Client: The target is the HTH-type transcriptional repressor AseR from Bacillota: MREKKQQDMVEICKALGDLNRLKIMQYLIDGEACACDILPDLDITQPTLSHHMKILSRAGLIDDRKEGKWHFYTINAEVIREFQQFLAQVARSKVGHRKSSRCLGLCCGGAWKAE

The starting minibinder is: SPFSERFRRLGLPEEARRRIAAAGRVLSRVLARMLGGEEEEEEEEEEEEASISSAEEAAEELEAFLDYLLS

Co-folded model of the target and the binder:
Amino acid sequence: MREKKQQDMVEICKALGDLNRLKIMQYLIDGEACACDILPDLDITQPTLSHHMKILSRAGLIDDRKEGKWHFYTINAEVIREFQQFLAQVARSKVGHRKSSRCLGLCCGGAWKAE
Amino acid sequence: SPFSERFRRLGLPEEARRRIAAAGRVLSRVLARMLGGEEEEEEEEEEEEASISSAEEAAEELEAFLDYLLS
């Protein structure tokens, strides 16, 4: 069970390793959207967009809801929260060699750019 | 919505997108190796991947993006 869950996390990391897929996730922040709403702002073909949506859906990051021939996509917040917990565990398992006290007192408020 | 239209056009800042995508690739390789998978043949890393020095740093980049998604 643990190895299967960690394999799922590998798939999520891979899914987020692409610029277009990050743009797709950002588009879905406001809620459900269809591919026709997303495609115009990506410099890719419709088949390539469909490929990306399958990757995101397989990783569990989005839900694909079909109504007739239409596909409607939403962010799966539960999967994202589960992934956040996993990332915190990754950071914690490495903390012993780093000591979080060196984060300049900004551990709870630190940004990824630190400035 | 007007909000969605703006984000469709602009997306993430280019630098942030590159670092987040690089973080995803870096962490996926680290985790796959920990699960006993063979390391993929090393391709030449993008400069952004080279700037990410640890799995913890990659996790921090991804966490920031996830907070943004859920905001």
């Amino acid at each position: 069970m643990r190895e299967k869950k960690q394999q799922d996390m590998v798939e999520i990391c891979k899914a987020l390793g692409d610029l277009n897929r990050l743009k797709i996730m950002q588009y879905l922040i406001d809620g459900e959207a269809c591919a026709c709403d997303i495609l115009p702002d990506l410099d890719i073909t419709q088949p390539t967009l469909s490929h990306h949506m399958k990757i995101l859906s397989r990783a569990g990051l989005i839900d694909d809801r079909k109504e007739g021939k239409w596909h409607f996509y939403t962010i799966n917040a539960e999967v994202i929260r589960e992934f956040q917990q996993f990332l915190a565990q990754v950071a914690r398992s490495k903390v012993g060699h780093r000591k979080s006290s060196r984060c300049l007192g900004l551990c709870c408020g630190g940004a990824w750019k630190a400035e | 919505s007007p909000f969605s239209e703006r984000f469709r056009r602009l997306g993430l800042p280019e630098e942030a997108r590159r670092r987040i995508a690089a973080a995803g690739r870096v962490l996926s390789r680290v985790l796959a190796r920990m699960l006993g998978g063979e390391e993929e043949e090393e391709e030449e890393e993008e400069e952004e991947e080279a700037s990410i020095s640890s799995a913890e740093e990659a996790a921090e980049e991804l966490e920031a993006f996830l907070d943004y998604l859920l905001s």

Consultant: All structures and outcomes here are computed predictions, not measurements, so real binding may differ.

Client: What does G24->Y/L35->N do in the binder's helix 2? G24 grazes target C13, K14 and G17, and L35 rests on target Q6.

Consultant: It ranks far worse, with no reliable binding arrangement predicted. Tyrosine may not fit where glycine lies so close, and asparagine gives up a hydrophobic contact.

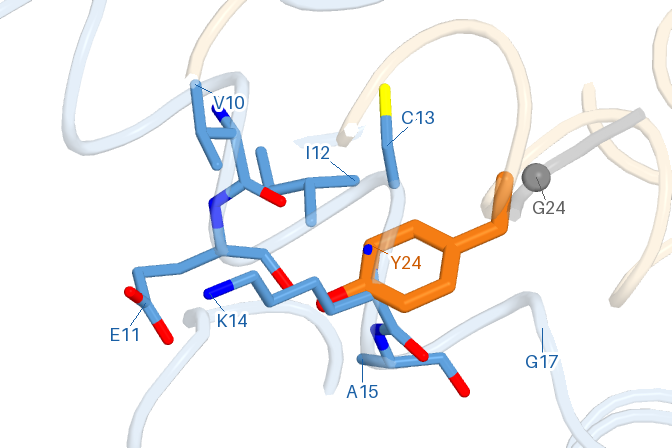
G24->Y overlaid on the earlier pose near target C13, K14 and G17, with the old side chain gray, the new orange and target residues blue. The close-ups each come from a single predicted structure, whose polar contacts are dashed; the text goes by what most predictions agree on, which may be fewer bonds.

Client: And F3->Y/R8->L/E63->D/L70->A? In helix 4, E63 brushes target Q84 and L87, and L70 sits against A77, I80 and R81. The helix 1 pair makes no steady contact.

Consultant: Far worse, and the binder's placement is uncertain. Shrinking L70 may leave a hydrophobic patch uncovered, though four changes blur the cause.

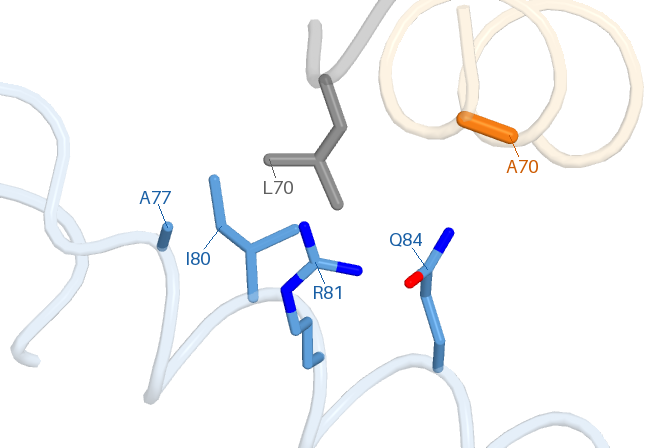
L70->A overlaid on the earlier pose by target A77, I80 and R81.

Client: What about L35->F/E39->P/E63->I/L66->T? L35 touches target Q6, E63 skims Q84 and L87, and L66 meets I80, F83 and Q84. Loop residue E39 has no partner.

Consultant: This candidate ranks better and becomes the best design so far. F35 adds target V10, I63 settles on L87, and T66 keeps leucine's partners while hydrogen-bonding to Q84. P39 stays clear, and binder L62 loses target L16. Added hydrophobic contact and the new bond plausibly share the credit.

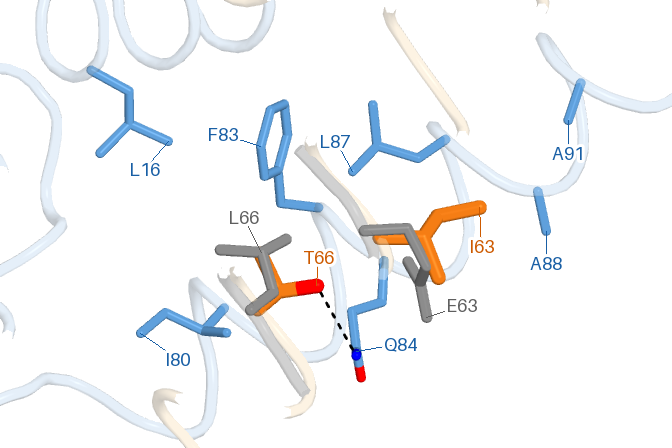
L66->T and E63->I beside target I80, F83, Q84 and L87.

Client: How does R9->Y/R18->I/I63->S/L69->H fare? R9 forms a salt bridge with target D30, R18 leans on L19, I63 on L87, and L69 on M25 and I29.

Consultant: It ranks far worse, without a dependable pose. Losing a charge pair while making two hydrophobic contacts polar could explain that.

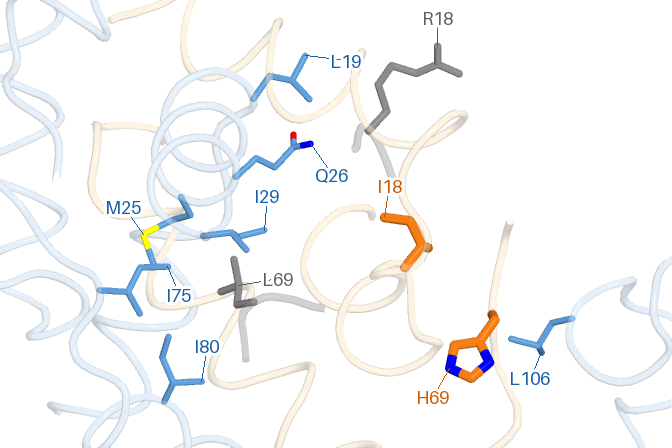
L69->H and R18->I overlaid on the earlier pose near target L19, M25 and I29.

Client: And D67->E/L69->Y/L70->K, at the end of helix 4? D67 hydrogen-bonds to target Q84, L69 covers M25 and I29, and L70 covers A77 and I80.

Consultant: The ranking is far worse. Y69 adds target I75 and bonds to the backbone of M25 and Q26, but E67 only grazes Q84, K70 moves to Q84, and binder Y68 loses Q26. New hydrogen bonds apparently fail to offset those losses.

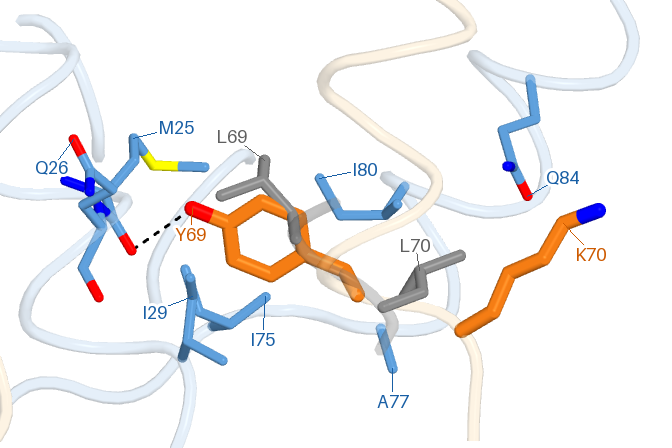
L69->Y and L70->K among target M25, I29, I80 and Q84.

Client: What of A59->S/L62->A in that helix? Both contact target L87, and A59 also meets V90 and A91.

Consultant: This pair ranks far worse, and no trustworthy pose emerges. A hydroxyl and a shorter side chain probably both suit this nonpolar surface poorly.

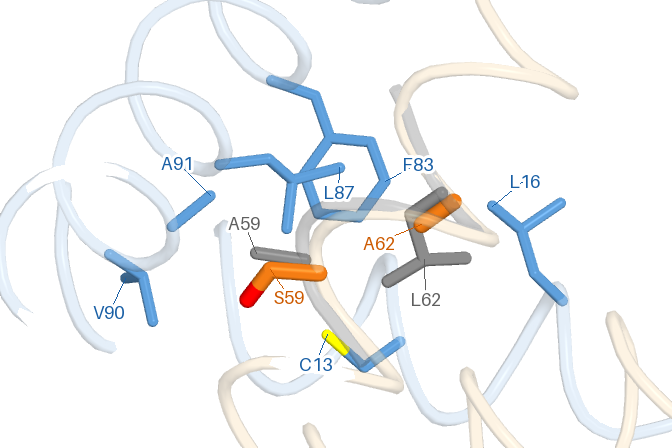
A59->S and L62->A near target L87, V90 and A91.

Client: Take R17->Y/L27->F/F35->R/L70->P. In helix 2, R17 lies against the like-charged target K23, L27 against C13, and F35 against Q6 and V10. L70 touches A77 and I80.

Consultant: It ranks worse, although Y17 spreads over target L19, L22, K23 and Q26, and F27 adds F86, L87 and V90. R35 keeps only a trace of Q6, and P70 shifts to I75. Proline may distort the helix end, since binder T66 and Y68 also lose contacts.

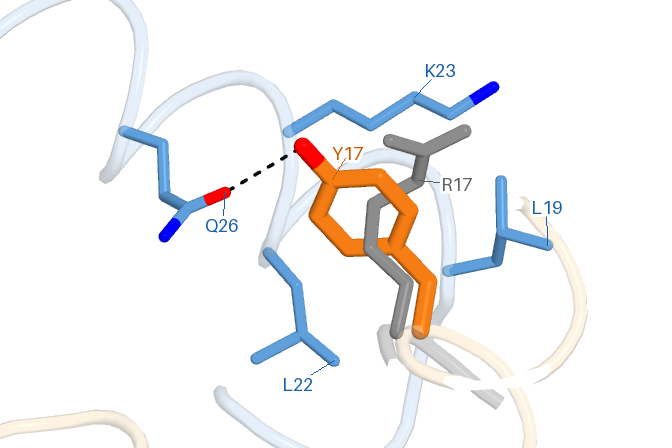
R17->Y beside target L19, L22, K23 and Q26.

Client: And A21->T/L31->M/E56->W/Y68->R? A21 sits on target G17 and D18, L31 on V10 and F86, and E56 on A91 and K94. Y68 contacts I29 and hydrogen-bonds to Q26.

Consultant: That comes out far worse. T21 and M31 keep the old partners, but W56 loses target A91 and R68 merely brushes I29. Losing tyrosine's ring and bond is a plausible cause.

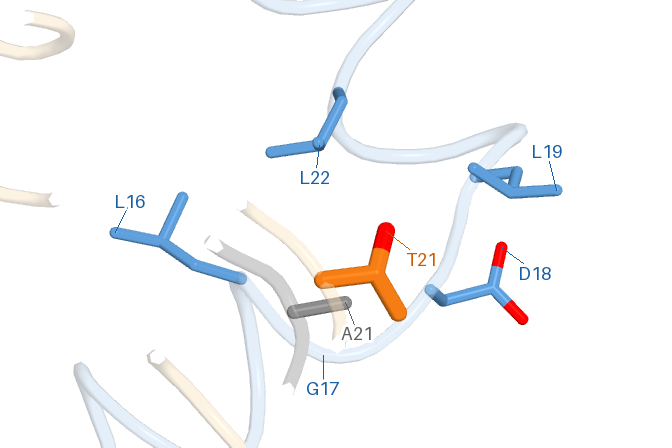
A21->T next to target G17 and D18.

Client: How about I20->F/L27->V/L70->Y? I20 contacts target L22, L27 contacts C13, and L70 contacts A77 and I80.

Consultant: It ranks far worse, with the binding arrangement unresolved. All remain largely hydrophobic, so size and shape may be the trouble.

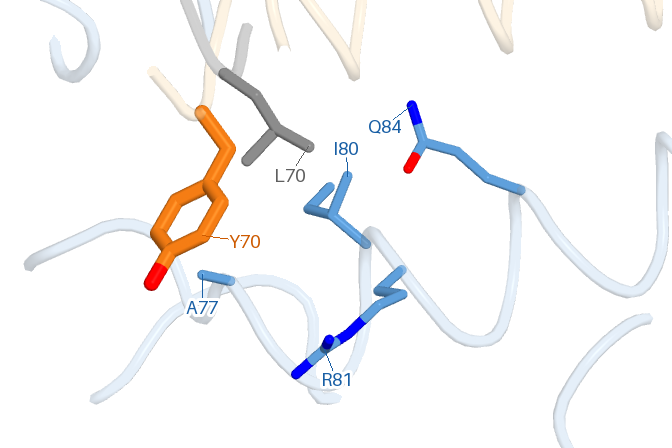
L70->Y overlaid on the earlier pose by target A77 and I80.

Client: And R17->A/A21->V/F35->Y/A59->Y? R17 meets target K23, A21 meets G17 and D18, F35 meets Q6 and V10, and A59 meets L87, V90 and A91.

Consultant: Worse, and the pose shifts. A17 makes little contact, V21 adds target L19 and L22, Y35 trades V10 for F86, and Y59 loses L87. Enlarging two close-fitting alanines may displace the binder.

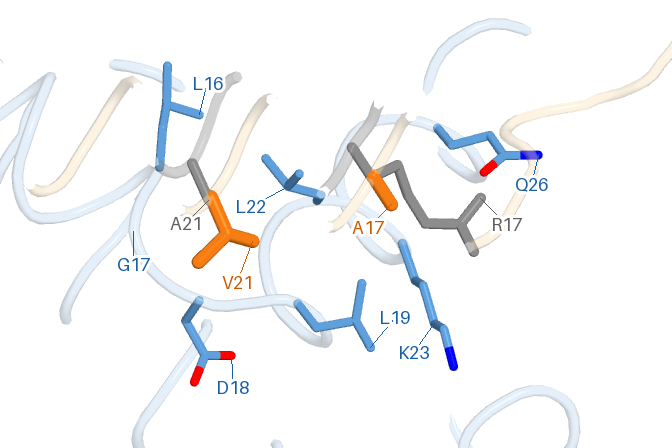
A21->V and R17->A near target G17, D18, L19 and L22.

Client: In helix 1, what does F3->Y/R6->E/L10->Q do? F3 touches target D41, R6 pairs with D30, and L10 skims Q26 and I29.

Consultant: It ranks about the same and is not kept. No new residue holds a steady contact, but binder R8 now pairs with target D30, perhaps compensating.

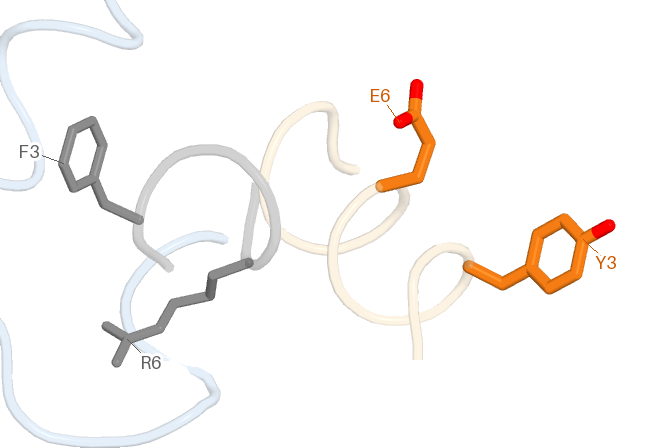
R6->E and F3->Y, with the old binder overlaid on the new pose and no target residue close enough to draw.

Client: And F3->M/F35->V/I63->F? F3 contacts target D41, F35 contacts Q6 and V10, and I63 contacts L87.

Consultant: The ranking holds level, so these are left behind. M3 and V35 lose contact, while F63 keeps target L87 and adds Q84. Gains and losses may cancel.

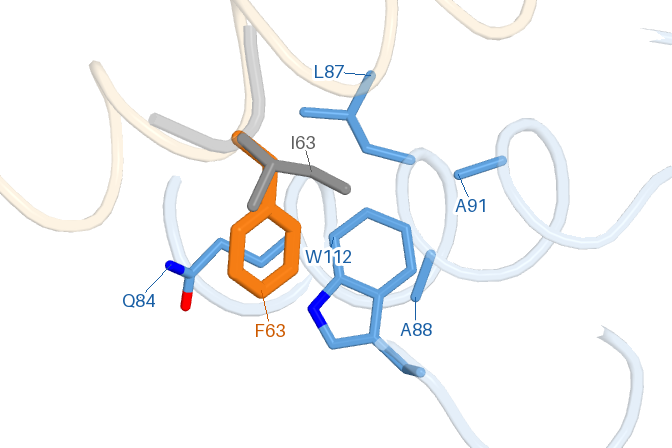
I63->F beside target Q84 and L87.

Client: What about F3->Y/S4->A/S28->A/A55->P? F3 touches target D41, S4 has no partner, S28 lies on C13 and K14, and A55 grazes V90.

Consultant: It ranks much the same and is set aside. Y3 loses target D41 and the others keep their contacts as before, suggesting that the hydroxyl of S28 is dispensable.

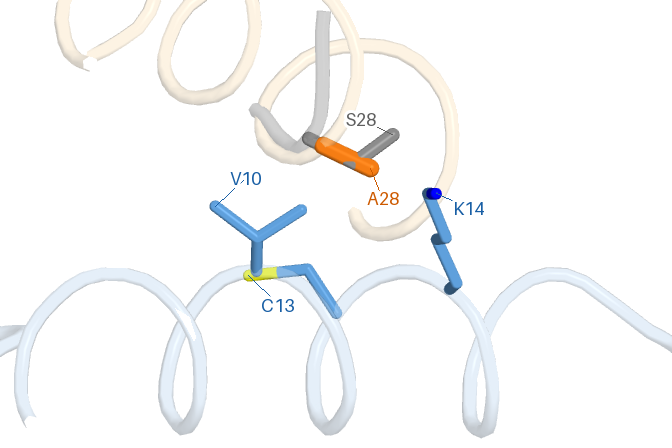
S28->A by target C13 and K14.

Client: And R17->L/D67->E? R17 sits against target K23, and D67 hydrogen-bonds to Q84.

Consultant: This ranks better, and both changes carry forward. L17 nestles against target L19, L22 and K23, while E67 only skims Q84. Binder E14 gains target L19, and the backbone of binder L12 bonds to Q26. Replacing charge repulsion with hydrophobic contact is the likeliest benefit.

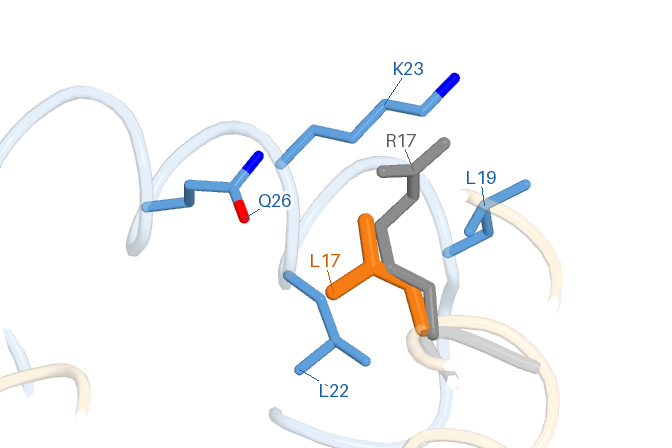
R17->L against target L19, L22 and K23.

Client: How does F3->S/E14->T/G24->E/E56->D do? F3 now has no steady partner. E14 touches target L19 and pairs with K23, G24 brushes C13, and E56 rests on A91.

Consultant: It ranks far worse. T14 loses the salt bridge, D56 scarcely reaches the target, and E24 presses on C13 and L16. Binder R25 and S28 lose contacts too, so glutamate may be wedging helix 2 away.

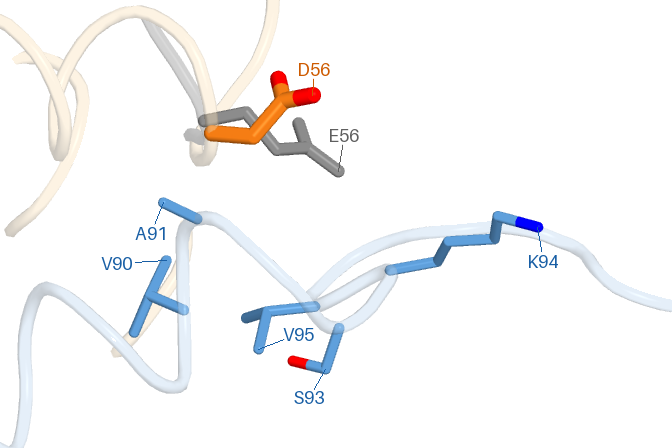
E56->D near target V90 and A91.

Client: And S28->A/V30->F in helix 2? S28 touches target C13 and K14, and V30 has no partner.

Consultant: The ranking is essentially unchanged, and neither is kept. A28 holds the same contacts and F30 finds none, so the target probably sees little difference.

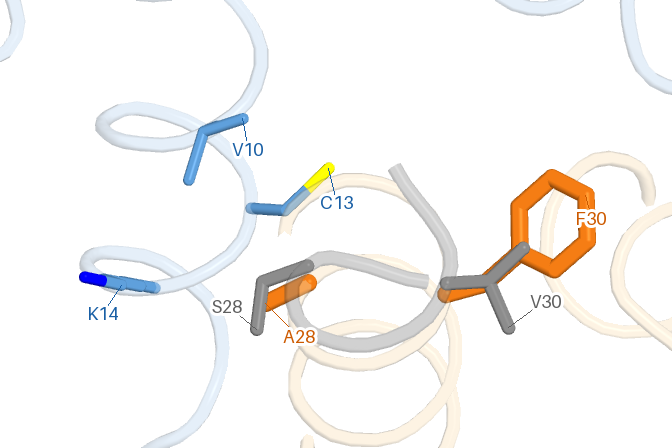
S28->A and V30->F, with target V10, C13 and K14.

Client: What of L17->R/E47->L? L17 contacts target L19, L22 and K23, while E47 in helix 3 makes no steady contact.

Consultant: It ranks worse. R17 loses target L19 and brings positive charge back beside K23, and binder E14 loses its salt bridge there. L47 stays clear of the target, which points to position 17 as the likely cause.

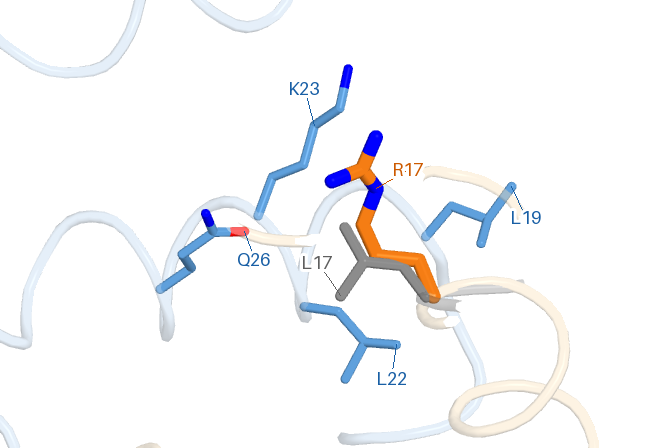
L17->R beside target L19, L22 and K23.

Client: And S28->A/G37->L/E61->I? S28 lies on target C13 and K14. Neither G37, in the loop after helix 2, nor E61 in helix 4 has a steady contact.

Consultant: This candidate ranks better and is kept. L37 reaches target Q7 and V10, and I61 reaches W112, though binder F65 loses M25. A28 keeps its contacts and was in two level-ranking candidates, so the added hydrophobic contacts probably explain the gain.

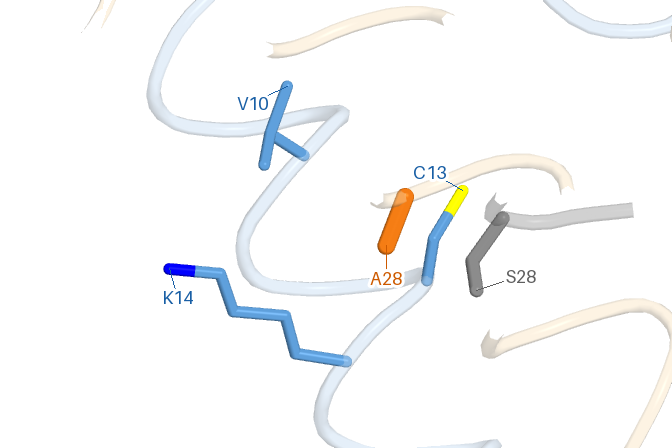
S28->A near target V10, C13 and K14.

Client: Which design is best overall?

Consultant: The one carrying R17->L/S28->A/L35->F/G37->L/E39->P/E61->I/E63->I/L66->T/D67->E, which ranks far better than the start and has a confidently predicted interface: SPFSERFRRLGLPEEALRRIAAAGRVLARVLARMFGLEPEEEEEEEEEEASISSAEEAAEILIAFTEYLLS

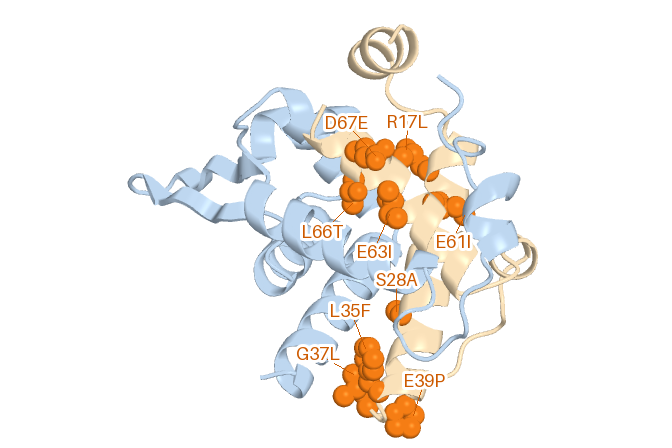
The final complex, with the target pale blue, the binder pale orange and side chains differing from the start as orange spheres.

Client: So what does this target want from a binder?

Consultant: The predictions favor hydrophobic contact along binder helices 2 and 4. That means leucine at 17 by target L19, L22 and K23, phenylalanine at 35 and leucine at 37 around V10, and isoleucine at 61 on W112. They also favor L62 and a large nonpolar residue at 63 on target L87, L69 on M25 and I29, and L70 on A77 and I80.

Binder positions 21, 24 and 59 seem best kept small, and 28 accepts serine or alanine. Polar groups appear useful where they have partners: T66 with target Q84, Y68 with Q26, and a helix 1 arginine with D30.

Most changes come in groups, so individual roles are inferred. Still, the predictions argue against positive charge at 17, bulk or charge at 24, polar residues facing target L87, and replacing L69 or L70.